Scientist: Which surface of the target does this antibody Fv cover?

Colleague: A mostly helical patch, with adjoining loop and strand residues, on a bacterial polymerase nucleotidyl transferase domain-containing protein. All structures and effects here come from computational prediction of the interface, not from measurement.

Scientist: The target sequence is: MTPELARYLEEALGRLRAALDLEAIYLFGSHARGTADRRSDLDLLVVARTPLPPLERIGLVLELLQDAPLPVEAIVLTPEEFQERRDLPFLQGVLREAKPIYERGKAPT

The starting Fv is: VH: QVQLVQSGAEVKKPGASVKVSCKAFGYTFTDQAMHWVRQAPGQGLEWVGWIRWEDGKTNYAQKFQGRVTMTRDTSISTAYMELSRLRSDDTAVYYCARPDDDNPWVFIWGQGTMVTVSS VL: DIQMTQSPSSVSASVGDRVTIACRASESVIYAVNWYQQRPGKAPQLLIYAASNLHSGVPSRFSGSGSGTDFTLTINSLQPEDFATYYCQQDFTLPLTFGGGTKLEIK

Computed backbone of the complex, before any changes:
Amino acid sequence: MTPELARYLEEALGRLRAALDLEAIYLFGSHARGTADRRSDLDLLVVARTPLPPLERIGLVLELLQDAPLPVEAIVLTPEEFQERRDLPFLQGVLREAKPIYERGKAPT
Amino acid sequence: QVQLVQSGAEVKKPGASVKVSCKAFGYTFTDQAMHWVRQAPGQGLEWVGWIRWEDGKTNYAQKFQGRVTMTRDTSISTAYMELSRLRSDDTAVYYCARPDDDNPWVFIWGQGTMVTVSS
Amino acid sequence: DIQMTQSPSSVSASVGDRVTIACRASESVIYAVNWYQQRPGKAPQLLIYAASNLHSGVPSRFSGSGSGTDFTLTINSLQPEDFATYYCQQDFTLPLTFGGGTKLEIK
Repeated sequence: MTPELARYLEEALGRLRAALDLEAIYLFGSHARGTADRRSDLDLLVVARTPLPPLERIGLVLELLQDAPLPVEAIVLTPEEFQERRDLPFLQGVLREAKPIYERGKAPT
Repeated sequence: QVQLVQSGAEVKKPGASVKVSCKAFGYTFTDQAMHWVRQAPGQGLEWVGWIRWEDGKTNYAQKFQGRVTMTRDTSISTAYMELSRLRSDDTAVYYCARPDDDNPWVFIWGQGTMVTVSS
Repeated sequence: DIQMTQSPSSVSASVGDRVTIACRASESVIYAVNWYQQRPGKAPQLLIYAASNLHSGVPSRFSGSGSGTDFTLTINSLQPEDFATYYCQQDFTLPLTFGGGTKLEIK
């Protein structure tokens, strides 16, 4: 992950925390694996408490990150949905490669 | 390599119950879930539900709520699916499936258990 | 629930042909789509996971593509052993849902 992208993500975290009741944010995909090129999407898994329907959650996240230096793909789940789906093959695969950007109650190290 | 071996075929009358077992060989269940999928003759695949190995929590497809019970016995590495108040349209092959431990993107499937419900 | 609409429902083709099977999700599943092959009397066998990743041991004539809602399985240079039914399946959300299947018949 480039220093420029890391700085952007730190600012993006601030916006997301201000707008959402966040439980966690994970980076996944090629940027998490270290195989990204300059055209790779930024893949984010956002876990947040929200009454919004799924499409509106994604729209909110993408709007908050519309100035990203590269295209953003977002998965936005409630904590309950995250716990229910984490045993599905897709999310198991995502979580195996994921790197936490934010986790509630955990200090960054 | 994990292998899933299911119990043998069952013939039941309407109103009865059936319990299908699925035993894992080559690995113990840890934090993976066992899924159950059925296929009626000449039809497609239909998800029934799953049971989480670590805590026994379950999630059932809405159409099976109140009729299906999934359990597991950790001491013998076996998961079970019990379907009650059987109807003729429950006739199907029932498969267990779980994510592979080494590549969780991938399901490993049991061989299937034919359940026939006839009067 | 996310519906998976698969087309065609059947296709007849000759050995050596290229066959394409389409699958459309009723809402975005990102790339959480798997493709299975099922021979008569057997359990489904995984071909492709996460839209485009070839499962270990699957011949390279199989490929998958797509993201979001539109997905494709392609079989290049069809072989006699490819006679089977093919299913797409999403594992993005519960309940897991499958396409209706495509029966591939060899002429």

Numbering is sequential along each chain; H: and L: mark the heavy and light chains, and target residues have no prefix. What does L:leucine 94 to phenylalanine do?

Colleague: The leucine rests against Glu84 and Leu88. Predicted binding is about unchanged, so the start remains the running best. The ring touches the same pair, while two heavy-chain hydrogen bonds disappear.

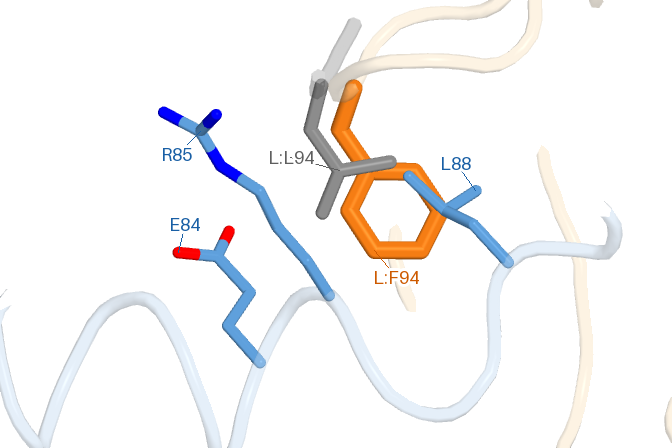
L:leucine 94 to phenylalanine near Glu84, Arg85 and Leu88, with the old side chain gray, the new orange and target residues blue. Dashes in these pictures mark polar contacts in a single prediction; only those that persist from model to model count as bonds in the text.

Scientist: And H:aspartate 31 to phenylalanine?

Colleague: The aspartate only grazes Asp87. This variant roughly ties in silico and is set aside. Phenylalanine finds no lasting contact, suggesting a peripheral position.

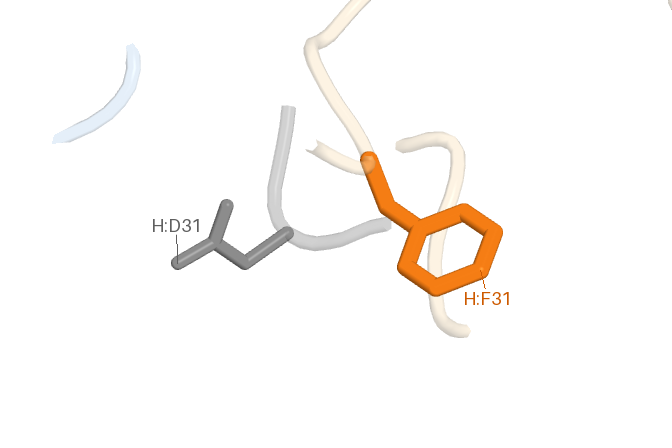
H:aspartate 31 to phenylalanine, with no target residue close enough to draw.

Scientist: What about L:tyrosine 31 to phenylalanine with L:phenylalanine 92 to lysine?

Colleague: Both original rings touch Phe90, and L:Phe92 also meets Ile75. The pair underperforms in silico. The complex cannot be placed reliably, so contacts cannot explain the loss.

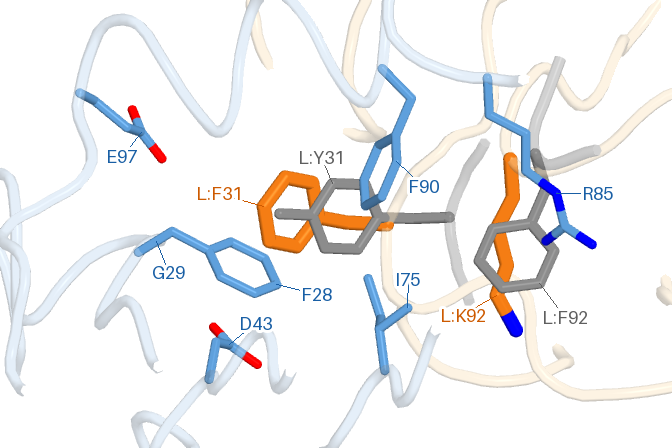
L:tyrosine 31 to phenylalanine and L:phenylalanine 92 to lysine near Phe28, Ile75 and Phe90.

Scientist: How does L:aspartate 91 to threonine fare?

Colleague: The aspartate lies against Pro89 and Phe90 and hydrogen-bonds to the Phe90 backbone. Predicted binding holds level, and the mutation is not kept. Threonine retains only Pro89; H:Trp105 trades Gly93 for Pro89, perhaps compensating.

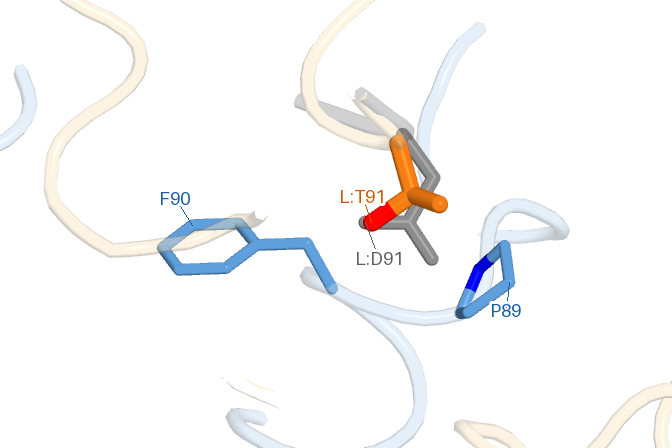
L:aspartate 91 to threonine beside Pro89 and Phe90.

Scientist: And H:alanine 33 to histidine with L:leucine 96 to tryptophan?

Colleague: The alanine touches Asp87, the leucine Leu88. Together the mutations are predicted to diminish binding. No dependable arrangement emerges; crowding by either larger side chain is only a guess.

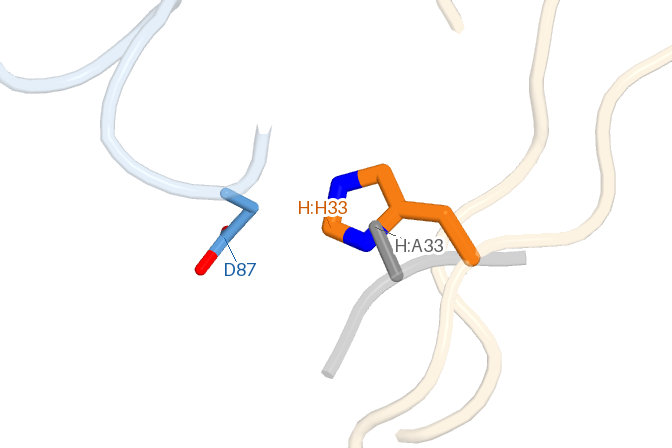
H:alanine 33 to histidine beside Asp87.

Scientist: What happens with L:isoleucine 30 to glutamine?

Colleague: The isoleucine, in CDR-L1, contacts Ile75 and Phe90. Glutamine outperforms it in silico, giving a new running best. It keeps Ile75 and hydrogen-bonds to the Ala74 backbone, so its amide probably satisfies a polar group on the strand that isoleucine cannot.

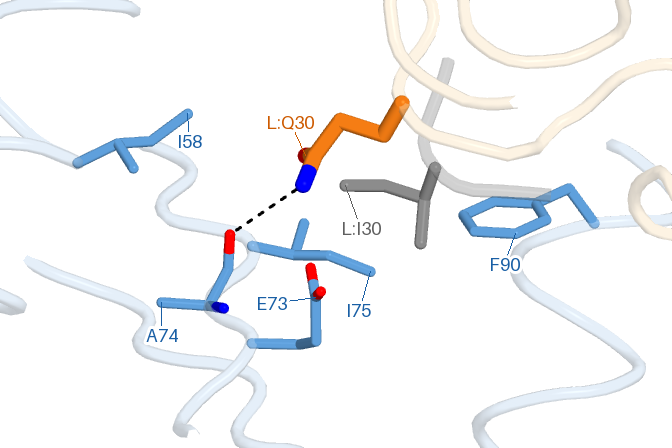
L:isoleucine 30 to glutamine near Ala74, Ile75 and Phe90.

Scientist: On that background, H:phenylalanine 107 to isoleucine?

Colleague: This CDR-H3 ring sits against Pro89. Predicted binding hardly moves, and the running best stands. Isoleucine still reaches Pro89, suggesting that an aliphatic side chain can serve too.

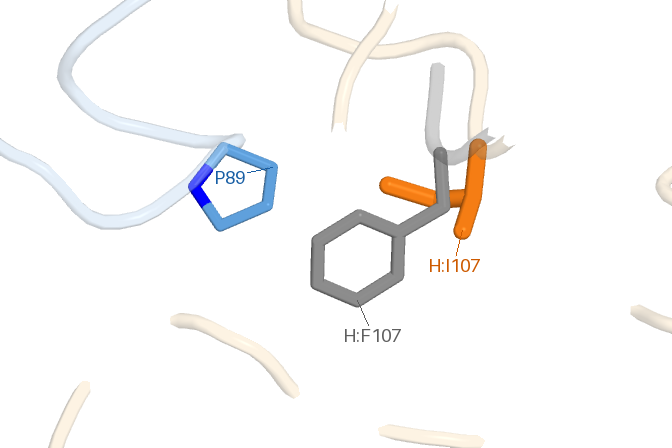
H:phenylalanine 107 to isoleucine beside Pro89.

Scientist: What about L:leucine 94 to threonine?

Colleague: In the running best, the leucine touches Leu88. The mutation is predicted to boost binding greatly and is carried forward. Threonine keeps Leu88 and hydrogen-bonds to Glu84, whose carboxylate likely prefers a hydroxyl to leucine or phenylalanine. Asp87 also gains contact with H:Trp50 and a backbone hydrogen bond with H:His35.

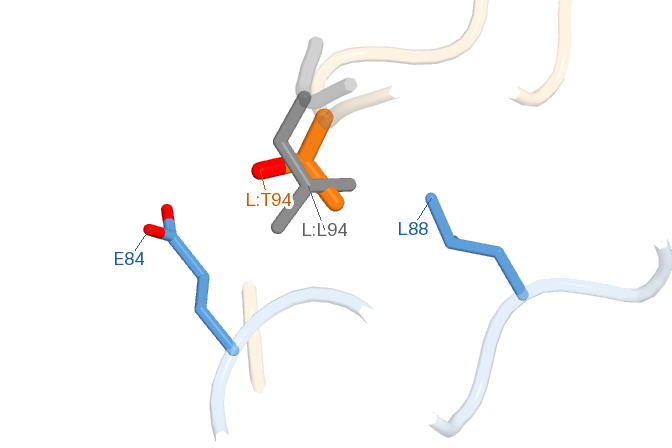
L:leucine 94 to threonine near Glu84 and Leu88.

Scientist: And H:proline 104 to serine?

Colleague: The proline nestles against Gln92, Gly93 and Arg96. Serine underperforms in silico. It keeps Gln92 and hydrogen-bonds to Arg96, but leaves Gly93, and H:Gln32 loses its bond to Gln92. The rigid ring may fit this helix face more closely.

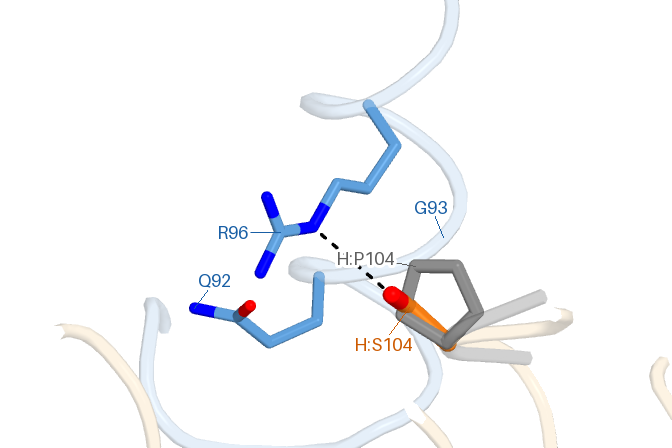
H:proline 104 to serine near Gln92, Gly93 and Arg96.

Scientist: How about L:aspartate 91 to serine with L:threonine 94 to leucine?

Colleague: The aspartate holds Pro89 and Phe90, the threonine Glu84 and Leu88. This combination is predicted to diminish binding sharply. Hydrogen bonds to Glu84 and the Phe90 backbone both vanish, and Asp87 contacts thin out. This round cannot apportion the loss.

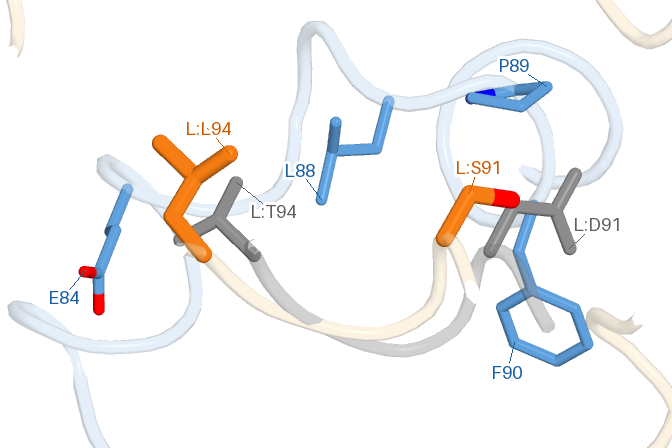
L:aspartate 91 to serine and L:threonine 94 to leucine near Glu84, Leu88, Pro89 and Phe90.

Scientist: What does H:phenylalanine 107 to alanine do?

Colleague: It removes the ring covering Pro89, and the variant underperforms badly in silico. Alanine makes no stable contact, and the hold on Asp87 and Gln92 loosens. Given the tie with isoleucine, hydrophobic bulk seems to be what matters.

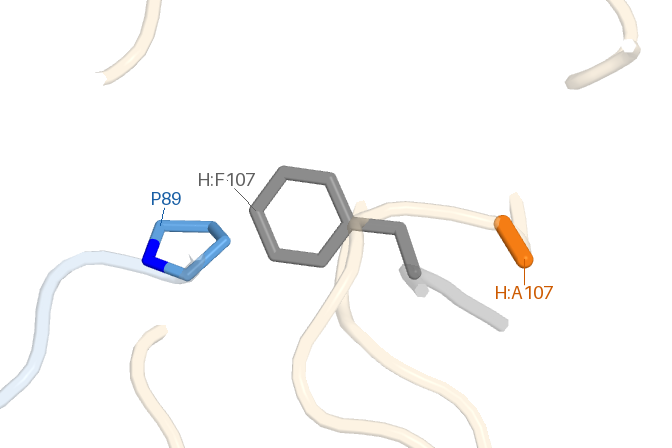
H:phenylalanine 107 to alanine beside Pro89.

Scientist: And L:phenylalanine 92 to threonine?

Colleague: The phenylalanine leans on Phe90. Threonine is predicted to diminish binding greatly. It merely brushes Arg85 and Leu88, and is probably too short to replace the packing between rings.

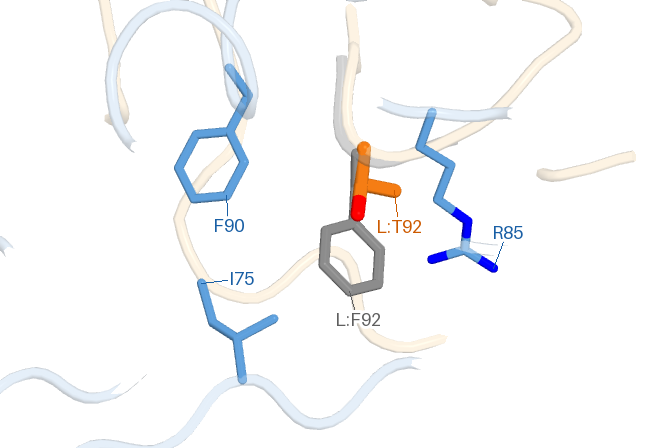
L:phenylalanine 92 to threonine near Ile75, Arg85 and Phe90.

Scientist: What of H:phenylalanine 29 to glutamine with H:tryptophan 105 to isoleucine?

Colleague: H:Phe29 skims Arg96, while H:Trp105 spans Phe90, Gly93 and Val94. In silico, the pair underperforms by a wide margin. Glutamine still skims Arg96, but isoleucine retains only Phe90. Losing the broad indole may matter, though neither mutation is tested alone.

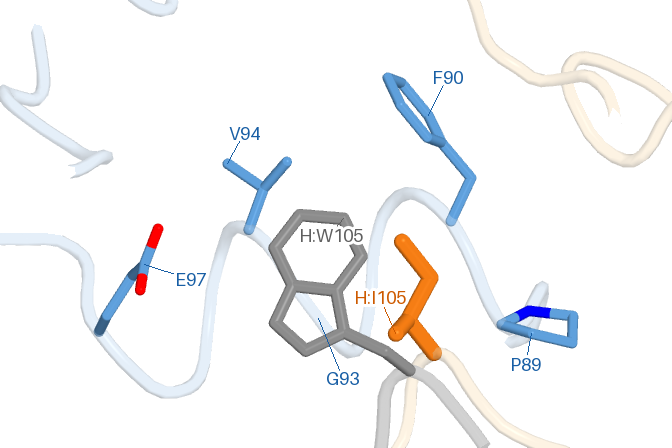
H:tryptophan 105 to isoleucine near Phe90, Gly93 and Val94.

Scientist: And L:aspartate 91 to serine by itself?

Colleague: The aspartate contacts Pro89 and Phe90, including the backbone bond. Serine alone is predicted to diminish binding steeply. It keeps only Pro89, and heavy-chain hydrogen bonds to Asp87 and Gln92 go. Threonine loses Phe90 too yet ties on the starting background, so that loss is an incomplete explanation; its extra methyl or the different background may matter.

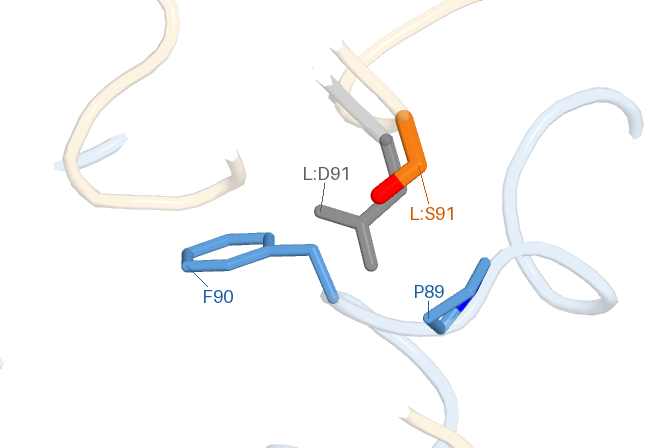
L:aspartate 91 to serine beside Pro89 and Phe90.

Scientist: How does H:asparagine 59 to glutamine fare?

Colleague: The asparagine only just reaches Glu84. Glutamine underperforms heavily in silico. It has no persistent contact, while H:His35 and H:Trp50 leave Asp87 and H:Pro99 leaves Pro89. The extra length may disturb neighbours, but the local contact hardly explains so large an effect.

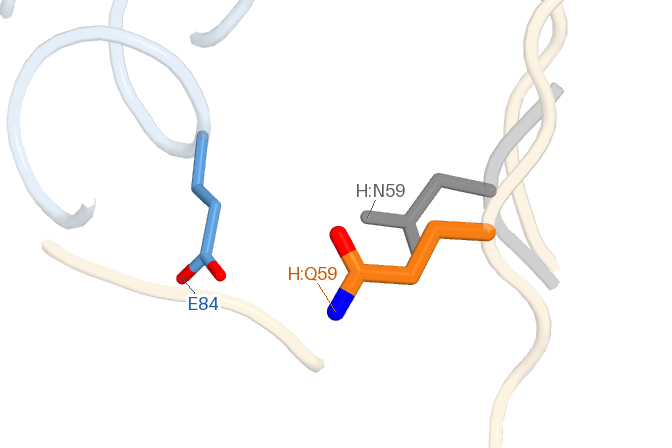
H:asparagine 59 to glutamine beside Glu84.

Scientist: What about L:aspartate 91 to phenylalanine?

Colleague: Again the aspartate starts against Pro89 and Phe90. The mutation is predicted to diminish binding severely. The modelled placement is too uncertain to read contacts; a ring may be too large here.

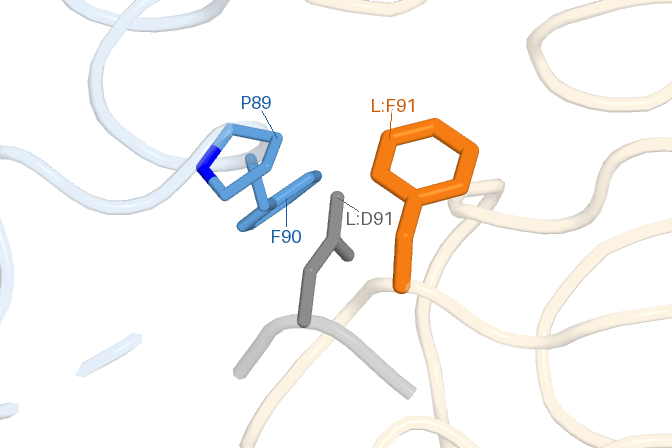
L:aspartate 91 to phenylalanine beside Pro89 and Phe90.

Scientist: And H:proline 99 to isoleucine with L:tyrosine 31 to phenylalanine?

Colleague: The proline touches Pro89, the tyrosine Phe90. The pair outperforms the running best in silico and is kept. H:Ile99 reaches Leu88, Pro89 and Gln92, and L:Phe31 meets Phe28 as well as Phe90, though H:Gln32 loses its Gln92 bond. Broader nonpolar packing probably helps, but neither mutation earns separate credit.

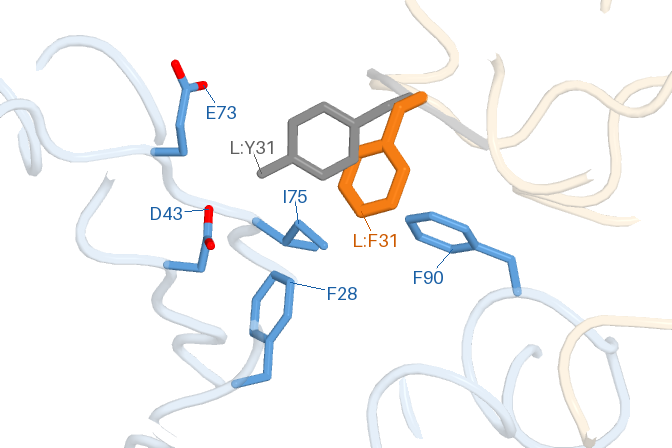
L:tyrosine 31 to phenylalanine near Phe28, Ile75 and Phe90.

Scientist: Which design ranks best overall?

Colleague: The one carrying L:Gln30, L:Phe31, L:Thr94 and H:Ile99. It far outperforms the start in silico, with a confidently modelled interface. Its sequence is: VH: QVQLVQSGAEVKKPGASVKVSCKAFGYTFTDQAMHWVRQAPGQGLEWVGWIRWEDGKTNYAQKFQGRVTMTRDTSISTAYMELSRLRSDDTAVYYCARIDDDNPWVFIWGQGTMVTVSS VL: DIQMTQSPSSVSASVGDRVTIACRASESVQFAVNWYQQRPGKAPQLLIYAASNLHSGVPSRFSGSGSGTDFTLTINSLQPEDFATYYCQQDFTTPLTFGGGTKLEIK

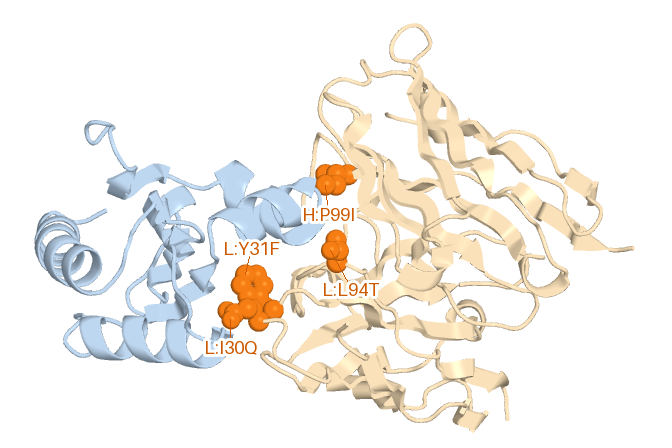
The whole final complex, with the target pale blue, the binder pale orange and side chains differing from the start as orange spheres.

Scientist: So what does this target want from a binder?

Colleague: The predictions favor hydrophobic cover over Leu88, Pro89 and Phe90. Aromatic L:Phe31, L:Phe92 and H:Trp105 surround Phe90, while H:Ile99 and a bulky nonpolar residue at H:107 cover Pro89, with H:Pro104 against the helix beyond.

Around that core they favor polar partners: L:Gln30 for the Ala74 backbone, L:Thr94 and H:Asn59 for Glu84, L:Asp91 for the Phe90 backbone, and H:His35 and the H:Arg52 salt bridge for Asp87. They disfavor small side chains at H:107 or L:92, serine at H:104, serine or phenylalanine at L:91, lengthening H:Asn59, and enlarging H:Ala33 and L:Leu96 together.